Q: The target is a peptidase from the Parcubacteria group: MATKFIIHGGFAGHVNDQNDAFFKEILQDTSDNPKVLLVYFAKELDRIPVNKEEDLVQFGRNKGSKSISLQVADEGSFVEQVKNADVIYLHGGNTLKLIETLKKFPRLRELVDGKVVAGESAGAYALSTLFYSKRASGDQASEGLGFVPVQTICHYSGENAEKLPENPKLETLLLPDYQYRVF

The starting binder is: MKKNLTKKELRKLLNGVMAEAIKAQRENGAPPMTWSEAAEKAKELLKERGQKTEKNEKIVDELAEELAEEDRI

The two are predicted to dock like this:
């Protein structure tokens, strides 16, 4: 199958109908036994236990009859983990840290071919070509990895759209919390 | 044994309490826990370990406020 990208506006850990739709979208095109790689590179290490329990809640409530395995990404094993995964889920947090870490793997775009790749908040920025984040950006849009030809603002509340340049090659995504787009 | 813990050690304790609460909610239908409630549970654990000091409890309360703020961003 073609690689499926899902770009999420933020707070995917909250339990609500919009996020239920997001987790069902992640799993919709997977086998009955999907292997999910949870990428917490954007997180402080001491937050990972909480985030993992939140993911267990979200995938557990939305898996239907599927038998899901969850694995936490490790930098040292990352290439092998990605090769074995059906889903790559990039969590939010420190955007620049996430992008810098992922750039250590220059073949990542090829490694995710044919998989589901979801990004939430900082993860959405990492998948985008351009993004604007008050915390990560200065006065101008910043570059993501360019896996998806979009320019993105997550947590959108009606502000800062003018920080994204006019660019006919990129779709503009102004994504409030809980909302997502599929590519 | 040392009675006062570092901020890093106390932050780890507090996140551990919250992770266990979310696990209990998932497995047993336990009610959700706020960061303020996690702080009170963390203080109980410190008391059980002989580490209930004014310094530790003040830092735990400060961390709970910081972590609640991080959840809103």
């Amino acid at each position: 199958m073609a690689t499926k990208f899902i770009i999420h506006g933020g707070f995917a850990g909250h339990v609500n109908d919009q996020n239920d739709a997001f987790f069902k979208e992640i799993l919709q095109d997977t086998s009955d036994n999907p292997k999910v790689l949870l990428v917490y590179f954007a997180k402080e290490l001491d937050r990972i236990p909480v985030n993992k329990e939140e993911d267990l809640v979200q995938f557990g409530r939305n898996k239907g009859s599927k038998s899901i395995s969850l694995q936490v990404a490790d930098e040292g094993s990352f290439v092998e983990q990605v090769k074995n995964a059906d889903v790559i889920y990039l969590h939010g947090g420190n955007t620049l840290k996430l992008i810098e870490t992922l750039k250590k793997f220059p073949r990542l775009r090829e490694l995710v071919d044919g998989k589901v790749v979801a990004g939430e908040s900082a993860g959405a920025y990492a998948l985008s070509t351009l993004f604007y984040s008050k915390r990560a950006s200065g006065d101008q849009a910043s570059e993501g990895l360019g896996f998806v030809p979009v320019q993105t603002i997550c947590h959108y509340s009606g502000e800062n759209a003018e920080k994204l340049p006019e660019n006919p090659k990129l779709e503009t995504l102004l994504l409030p919390d809980y909302q997502y787009r599929v590519f | 044994m040392k009675k006062n813990l570092t901020k890093k050690e106390l932050r780890k304790l507090l996140n551990g309490v919250m992770a266990e609460a979310i696990k209990a909610q998932r497995e047993n239908g336990a009610p959700p826990m706020t960061w303020s409630e996690a702080a009170e549970k963390a203080k109980e654990l410190l008391k059980e370990r002989g580490q209930k000091t004014e310094k530790n409890e003040k830092i735990v309360d400060e961390l709970a406020e910081e972590l609640a703020e991080e959840d809103r961003i």

A: All the structures and binding effects discussed here are computed, and none is measured.

Q: Which direction does predicted binding move with I22A in the binder?

A: Sharply downward. I22, in the first helix, rests against the target's E53. With alanine there, no reliable bound structure emerges. The larger side chain probably supplies nonpolar surface that a methyl group cannot replace. The starting design remains the parent.

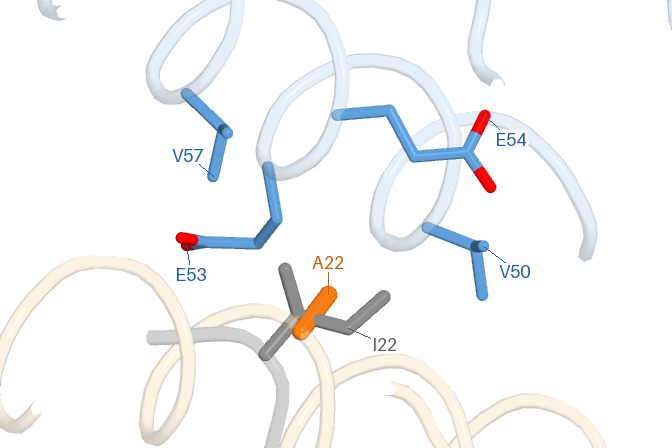
I22A near target V50, E53 and E54, with the old side chain gray, the new one orange and target residues blue. In every panel, a dashed line is a polar contact in that particular model; some don't hold up in repeat predictions, and the text doesn't count them.

Q: What verdict would you give K12R/N15W?

A: Very unfavourable; predicted binding falls steeply. In the first helix, K12 only grazes target D46, while N15 hydrogen-bonds to that residue's backbone and lies against D46 and R47. The mutant has no dependable placement on the target. Tryptophan may be too bulky here, but the two swaps cannot be judged separately.

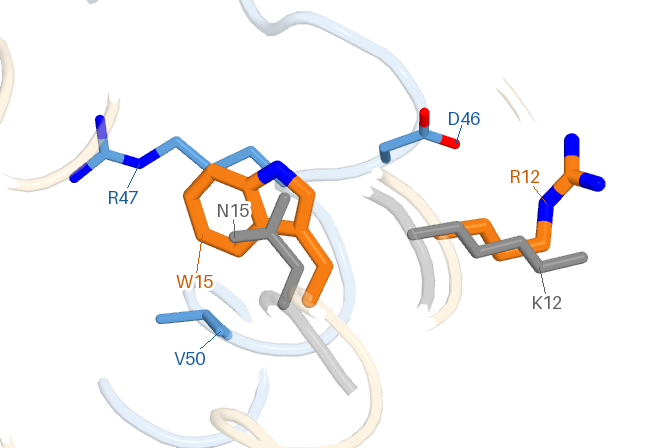
K12R/N15W beside target D46, R47 and V50.

Q: Is the E70W mutant a better binder than the parent?

A: No, it is predicted to be far poorer. E70, in the third helix, forms a salt bridge with target R47. Tryptophan replaces that polar partner with a large ring system, which may explain why the complex can no longer be modelled with confidence.

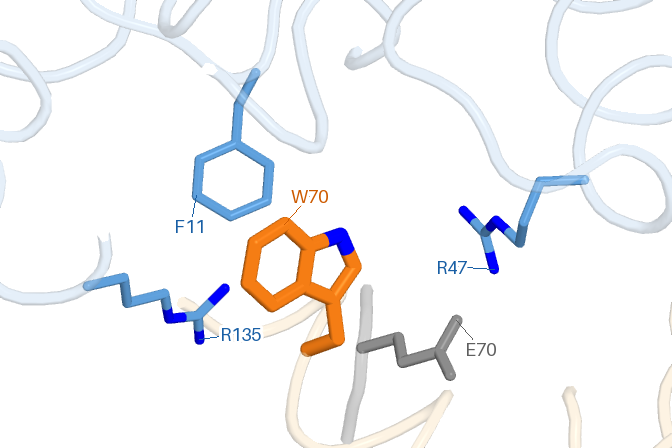
E70W with target F11, R47 and R135.

Q: Which way does binding move with I73E?

A: Upward, in the prediction, so this becomes the parent. The binder's terminal isoleucine merely brushes target F11. Glutamate settles against target G93 and R135, forming a salt bridge with R135 and a backbone hydrogen bond with S121. Binder R72 also gains a backbone hydrogen bond with target H155, and binder I22 reaches target E54. A better seated tail plausibly accounts for the gain.

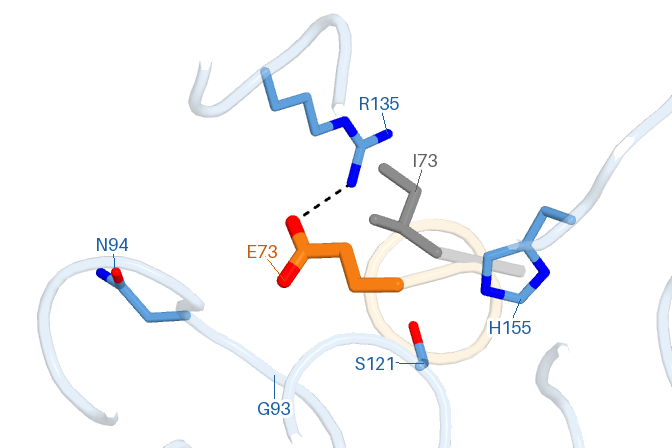
I73E near target G93, S121 and R135, with the old binder laid onto the new pose.

Q: What is the verdict on A19V/I22L?

A: Favourable; predicted binding goes up, and both swaps are kept. Valine at 19 touches the same target residues as alanine, P49 and V50. Leucine at 22 retains target E53 and E54 and adds V50. Together they seem to cover this hydrophobic patch more fully, though neither can take the credit alone.

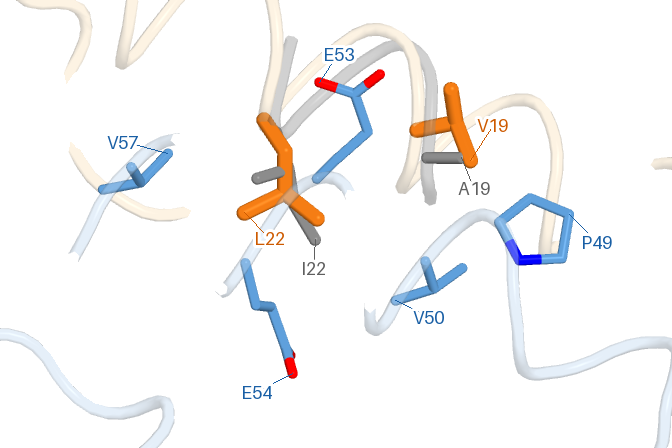
A19V/I22L against target P49, V50, E53 and E54.

Q: Does N15L make a better binder than the parent?

A: Yes, it is predicted to be better, and it becomes the new parent. Asparagine hydrogen-bonds to the backbone of target D46 and touches V50. Leucine gives up that bond and nestles against both residues. Elsewhere, binder Q25 reaches target V57, while binder R11 loses its packing against target D46. Nonpolar contact appears to be worth more at 15 than the hydrogen bond.

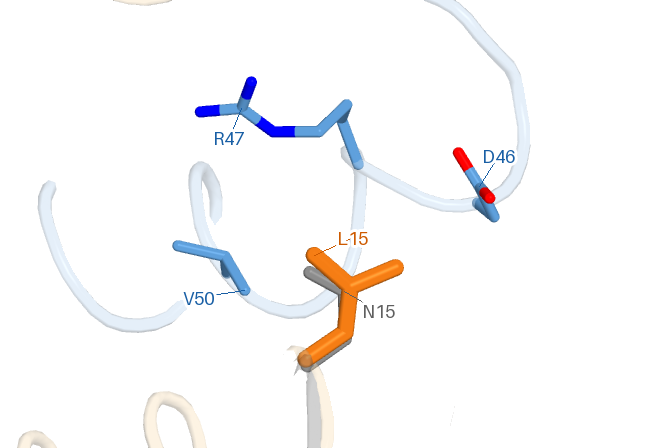
N15L beside target D46, R47 and V50.

Q: Where does binding go with V19L/R26W?

A: Far downward, as modelled. Leucine at 19 keeps target P49 and V50 and adds E53. Tryptophan at 26, further along the first helix, spreads over target L56, V57 and G60 but loses arginine's salt bridge with E53. Binder M18 also leaves target V50. The broken bridge or a shifted helix could be responsible; either way, the added contacts do not compensate.

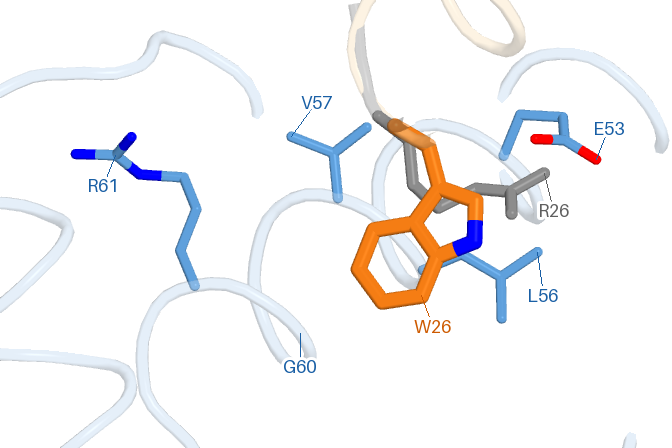
R26W near target E53, L56, V57 and G60.

Q: How would you judge E70Q?

A: Neutral; predicted binding is flat, so the parent stays. The salt bridge with target R47 becomes a hydrogen bond, and binder R11 gains a salt bridge with target E44. Set beside the tryptophan result, this suggests that position 70 needs a polar partner of suitable size for R47, with the charge optional.

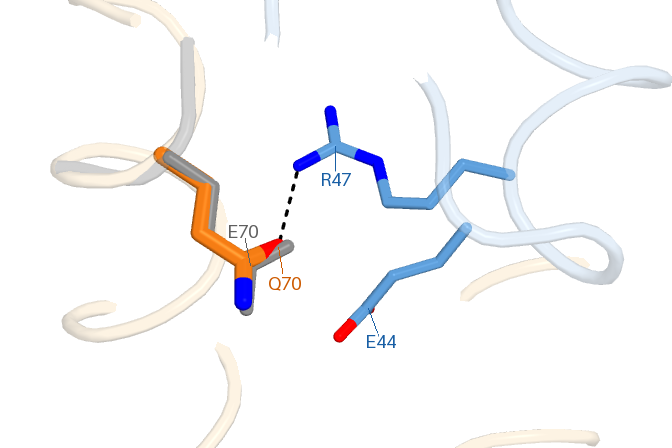
E70Q with target E44 and R47.

Q: Is the E73S mutant better than the parent?

A: No, they are predicted to be on par, and glutamate stays. Serine loses the contacts with target R135 and S121, but still lies against G93 and keeps the hydrogen bond between their backbones. The tail may therefore depend mainly on its backbone, and the salt bridge alone is unlikely to explain the earlier gain from I73E.

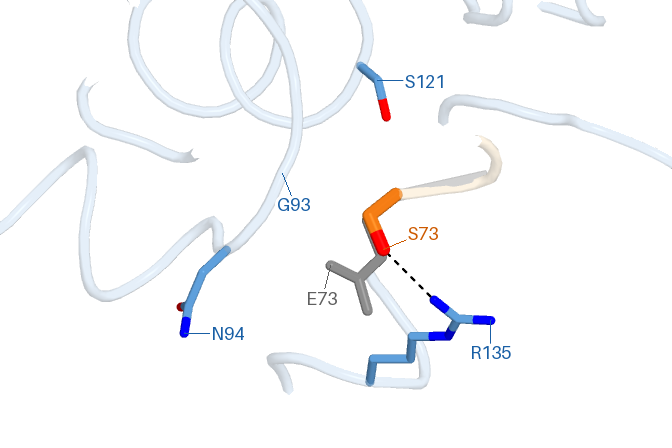
E73S near target G93, S121 and R135.

Q: Which direction does binding take with R26E?

A: Downward, according to the prediction. Glutamate still touches target L56, but the salt bridge with E53 disappears. Since the packing survives, the likely cause is putting a negative charge where this acidic stretch of the target prefers a positive one.

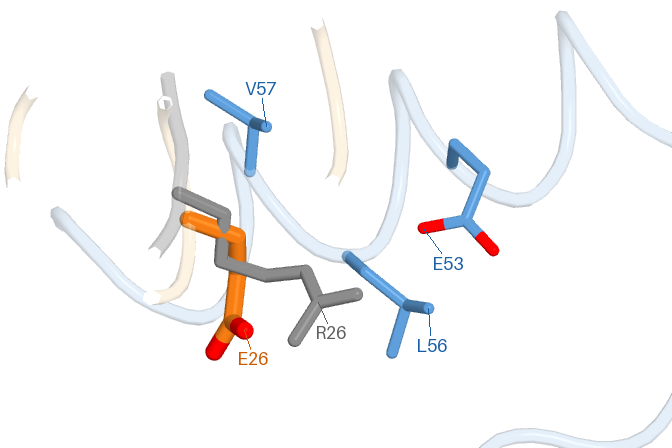
R26E with target E53, L56 and V57.

Q: What verdict does E20V get?

A: Neutral; computed binding is unchanged, and the swap is not kept. Although position 20 is in the first helix, neither glutamate nor valine makes lasting contact with the target, so the added hydrophobic surface has nothing there to cover.

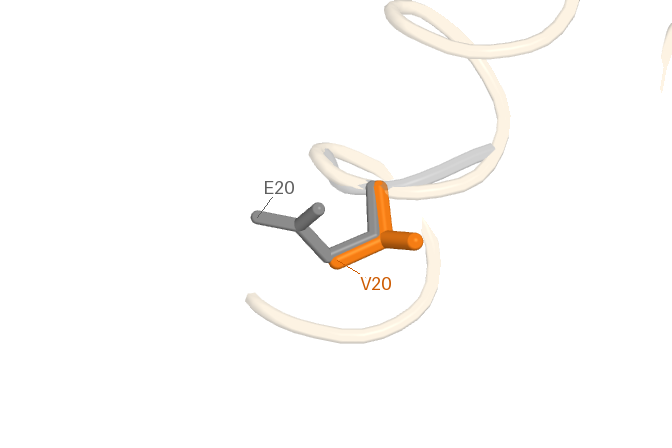
E20V, with no target residue close enough to be drawn.

Q: Does L15H/R72L improve on the parent?

A: No, it is expected to bind far more weakly. Histidine at 15 restores the hydrogen bond to target D46's backbone and touches D46, R47 and V50. Leucine at 72, ending the third helix, keeps target F11 and the backbone hydrogen bond with H155, but no longer lies against H155. Binder R11 and R26 gain contacts with target D46 and V57, respectively. A polar ring beside V50 or the looser fit at H155 could each contribute to the loss.

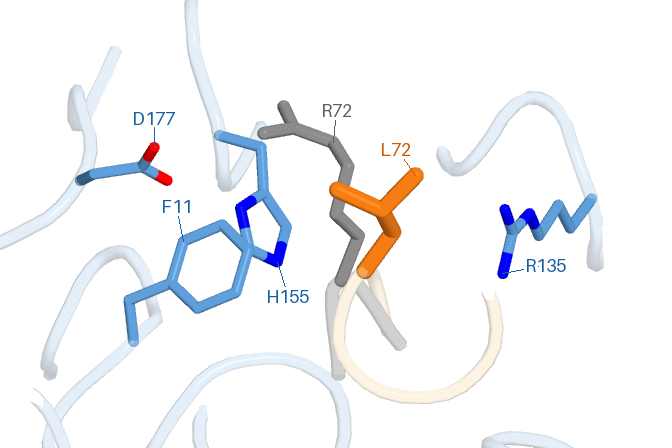
R72L near target F11, R135 and H155.

Q: Which way does R49A move binding?

A: Nowhere; the prediction stays flat and the parent stands. Binder position 49, in the second helix, has no persistent contact with the target as either arginine or alanine, which fits the lack of effect.

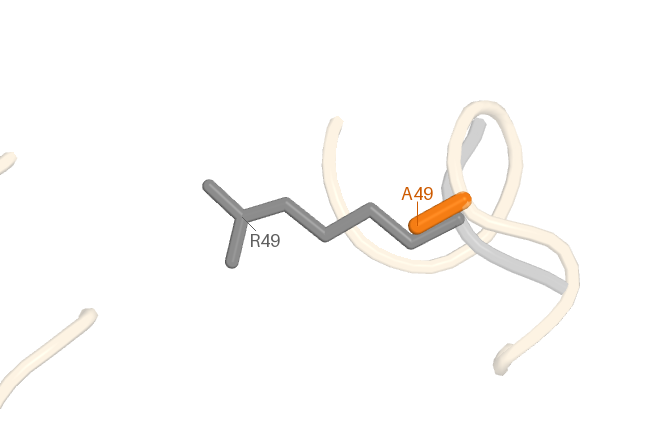
R49A, with no target residue near enough to show.

Q: What is your verdict on R11E?

A: Unfavourable; predicted binding goes down. R11, in the first helix, forms a salt bridge with target D46. Glutamate puts a like charge beside D46 and pairs with target R47 instead. Binder D71 loses its own bridge to R47, and binder E73 loses its bridge to target R135 while gaining a hydrogen bond to T95. Repulsion and the disrupted pairs probably outweigh the new bonds.

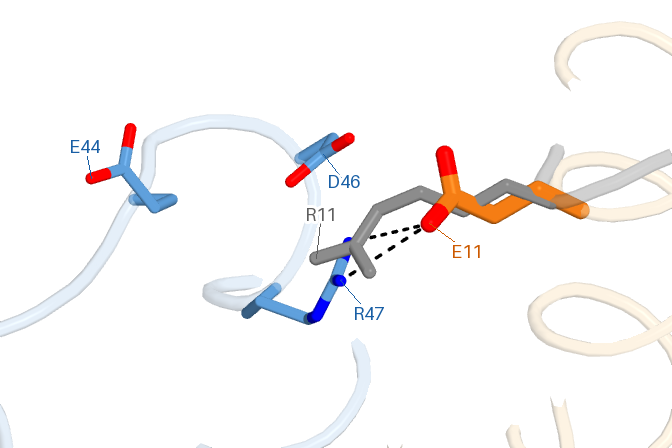
R11E with target E44, D46 and R47.

Q: Is L15H/E73A a better binder than the parent?

A: No, it is much poorer in the prediction. Histidine again bonds to target D46's backbone and touches D46, R47 and V50. Alanine at 73 loses target R135 but keeps the backbone bonds with G93 and S121. Serine loses R135 without penalty, and both histidine mutants fare badly, so suspicion falls on L15H, although it never appears alone.

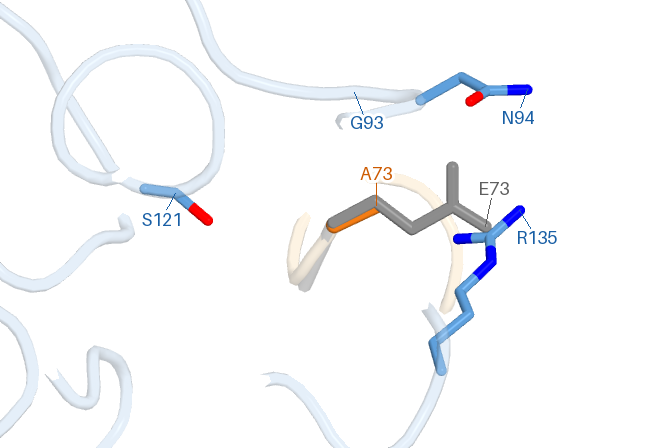
E73A near target G93, S121 and R135.

Q: In which direction does V19F/E73L take binding?

A: Neither; predicted binding holds level, so the parent is retained. Phenylalanine at 19 keeps target P49 but trades V50 for E53, and binder W35 also leaves V50. Leucine at 73 preserves the tail's packing and backbone bonds without the salt bridge, while binder L67 gains a backbone hydrogen bond with target R47. Both positions look tolerant, though opposing effects could cancel. The contacts do not explain why leucine is accepted at 73 when the original isoleucine does less well.

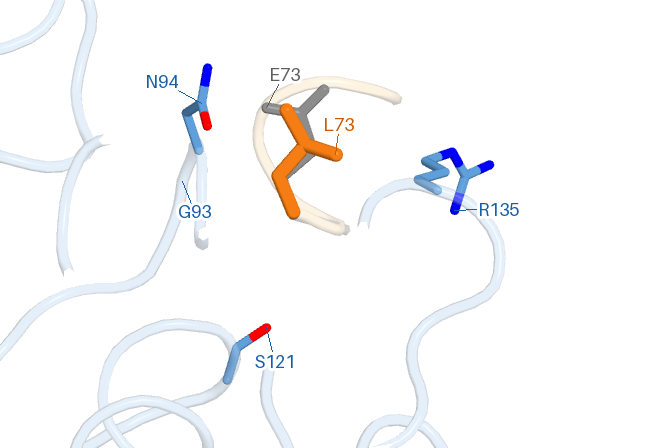
E73L beside target G93, S121 and R135.

Q: How do you rate L22A?

A: Very unfavourable; predicted binding drops sharply. Leucine spans target V50, E53 and E54, whereas alanine reaches only E53. Binder W35 loses target V50 too, and binder D71 moving away from the like charge of target E54 does not make up for it. As with I22A, a large aliphatic side chain seems necessary here.

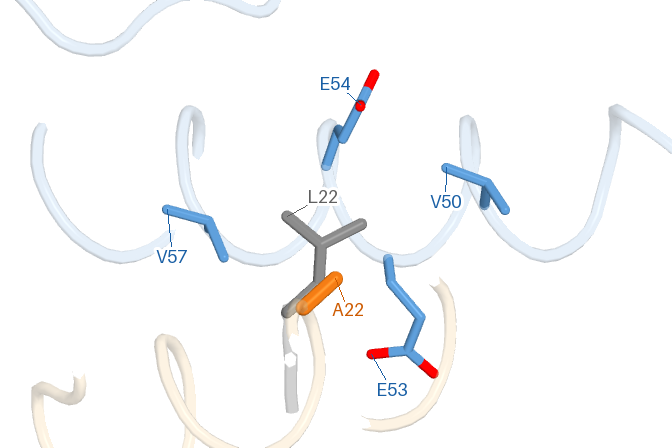
L22A against target V50, E53 and E54.

Q: Which design is best overall?

A: The one carrying N15L/A19V/I22L/I73E. Its interface is modelled with confidence, and it is predicted to bind far better than the start: MKKNLTKKELRKLLLGVMVEALKAQRENGAPPMTWSEAAEKAKELLKERGQKTEKNEKIVDELAEELAEEDRE

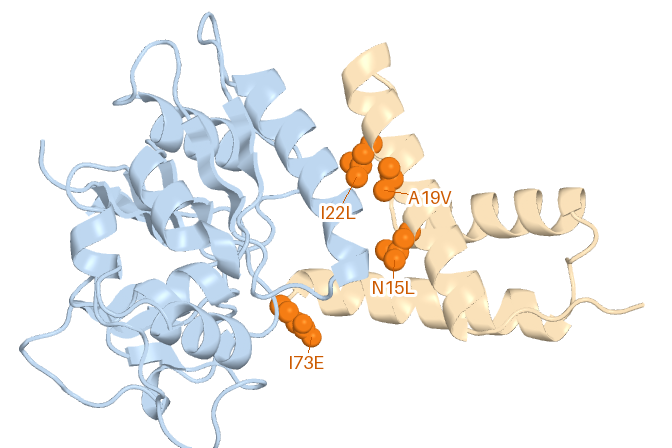
The final complex, with the target pale blue, the binder pale orange and the changed side chains as orange spheres.

Q: What does this target want from a binder?

A: The predictions favour hydrophobic cover around target P49 and V50, supplied by binder L15, M18, V19, L22 and W35. The clearest requirements are leucine or isoleucine at 22 and leucine in preference to asparagine at 15.

Around that patch, they favour arginines at binder positions 11 and 26, facing target D46 and E53, and glutamate or glutamine at 70, facing target R47. The tail does well with its backbone bonded to target G93 and H155, and position 73 accepts serine as readily as glutamate. The swaps at 20 and 49, which lack steady target contact, offer nothing.

The predictions argue against alanine at 22, glutamate at 11 or 26, and tryptophan at 70. Histidine or tryptophan at 15 and tryptophan at 26 also look risky, though that evidence comes only from paired swaps.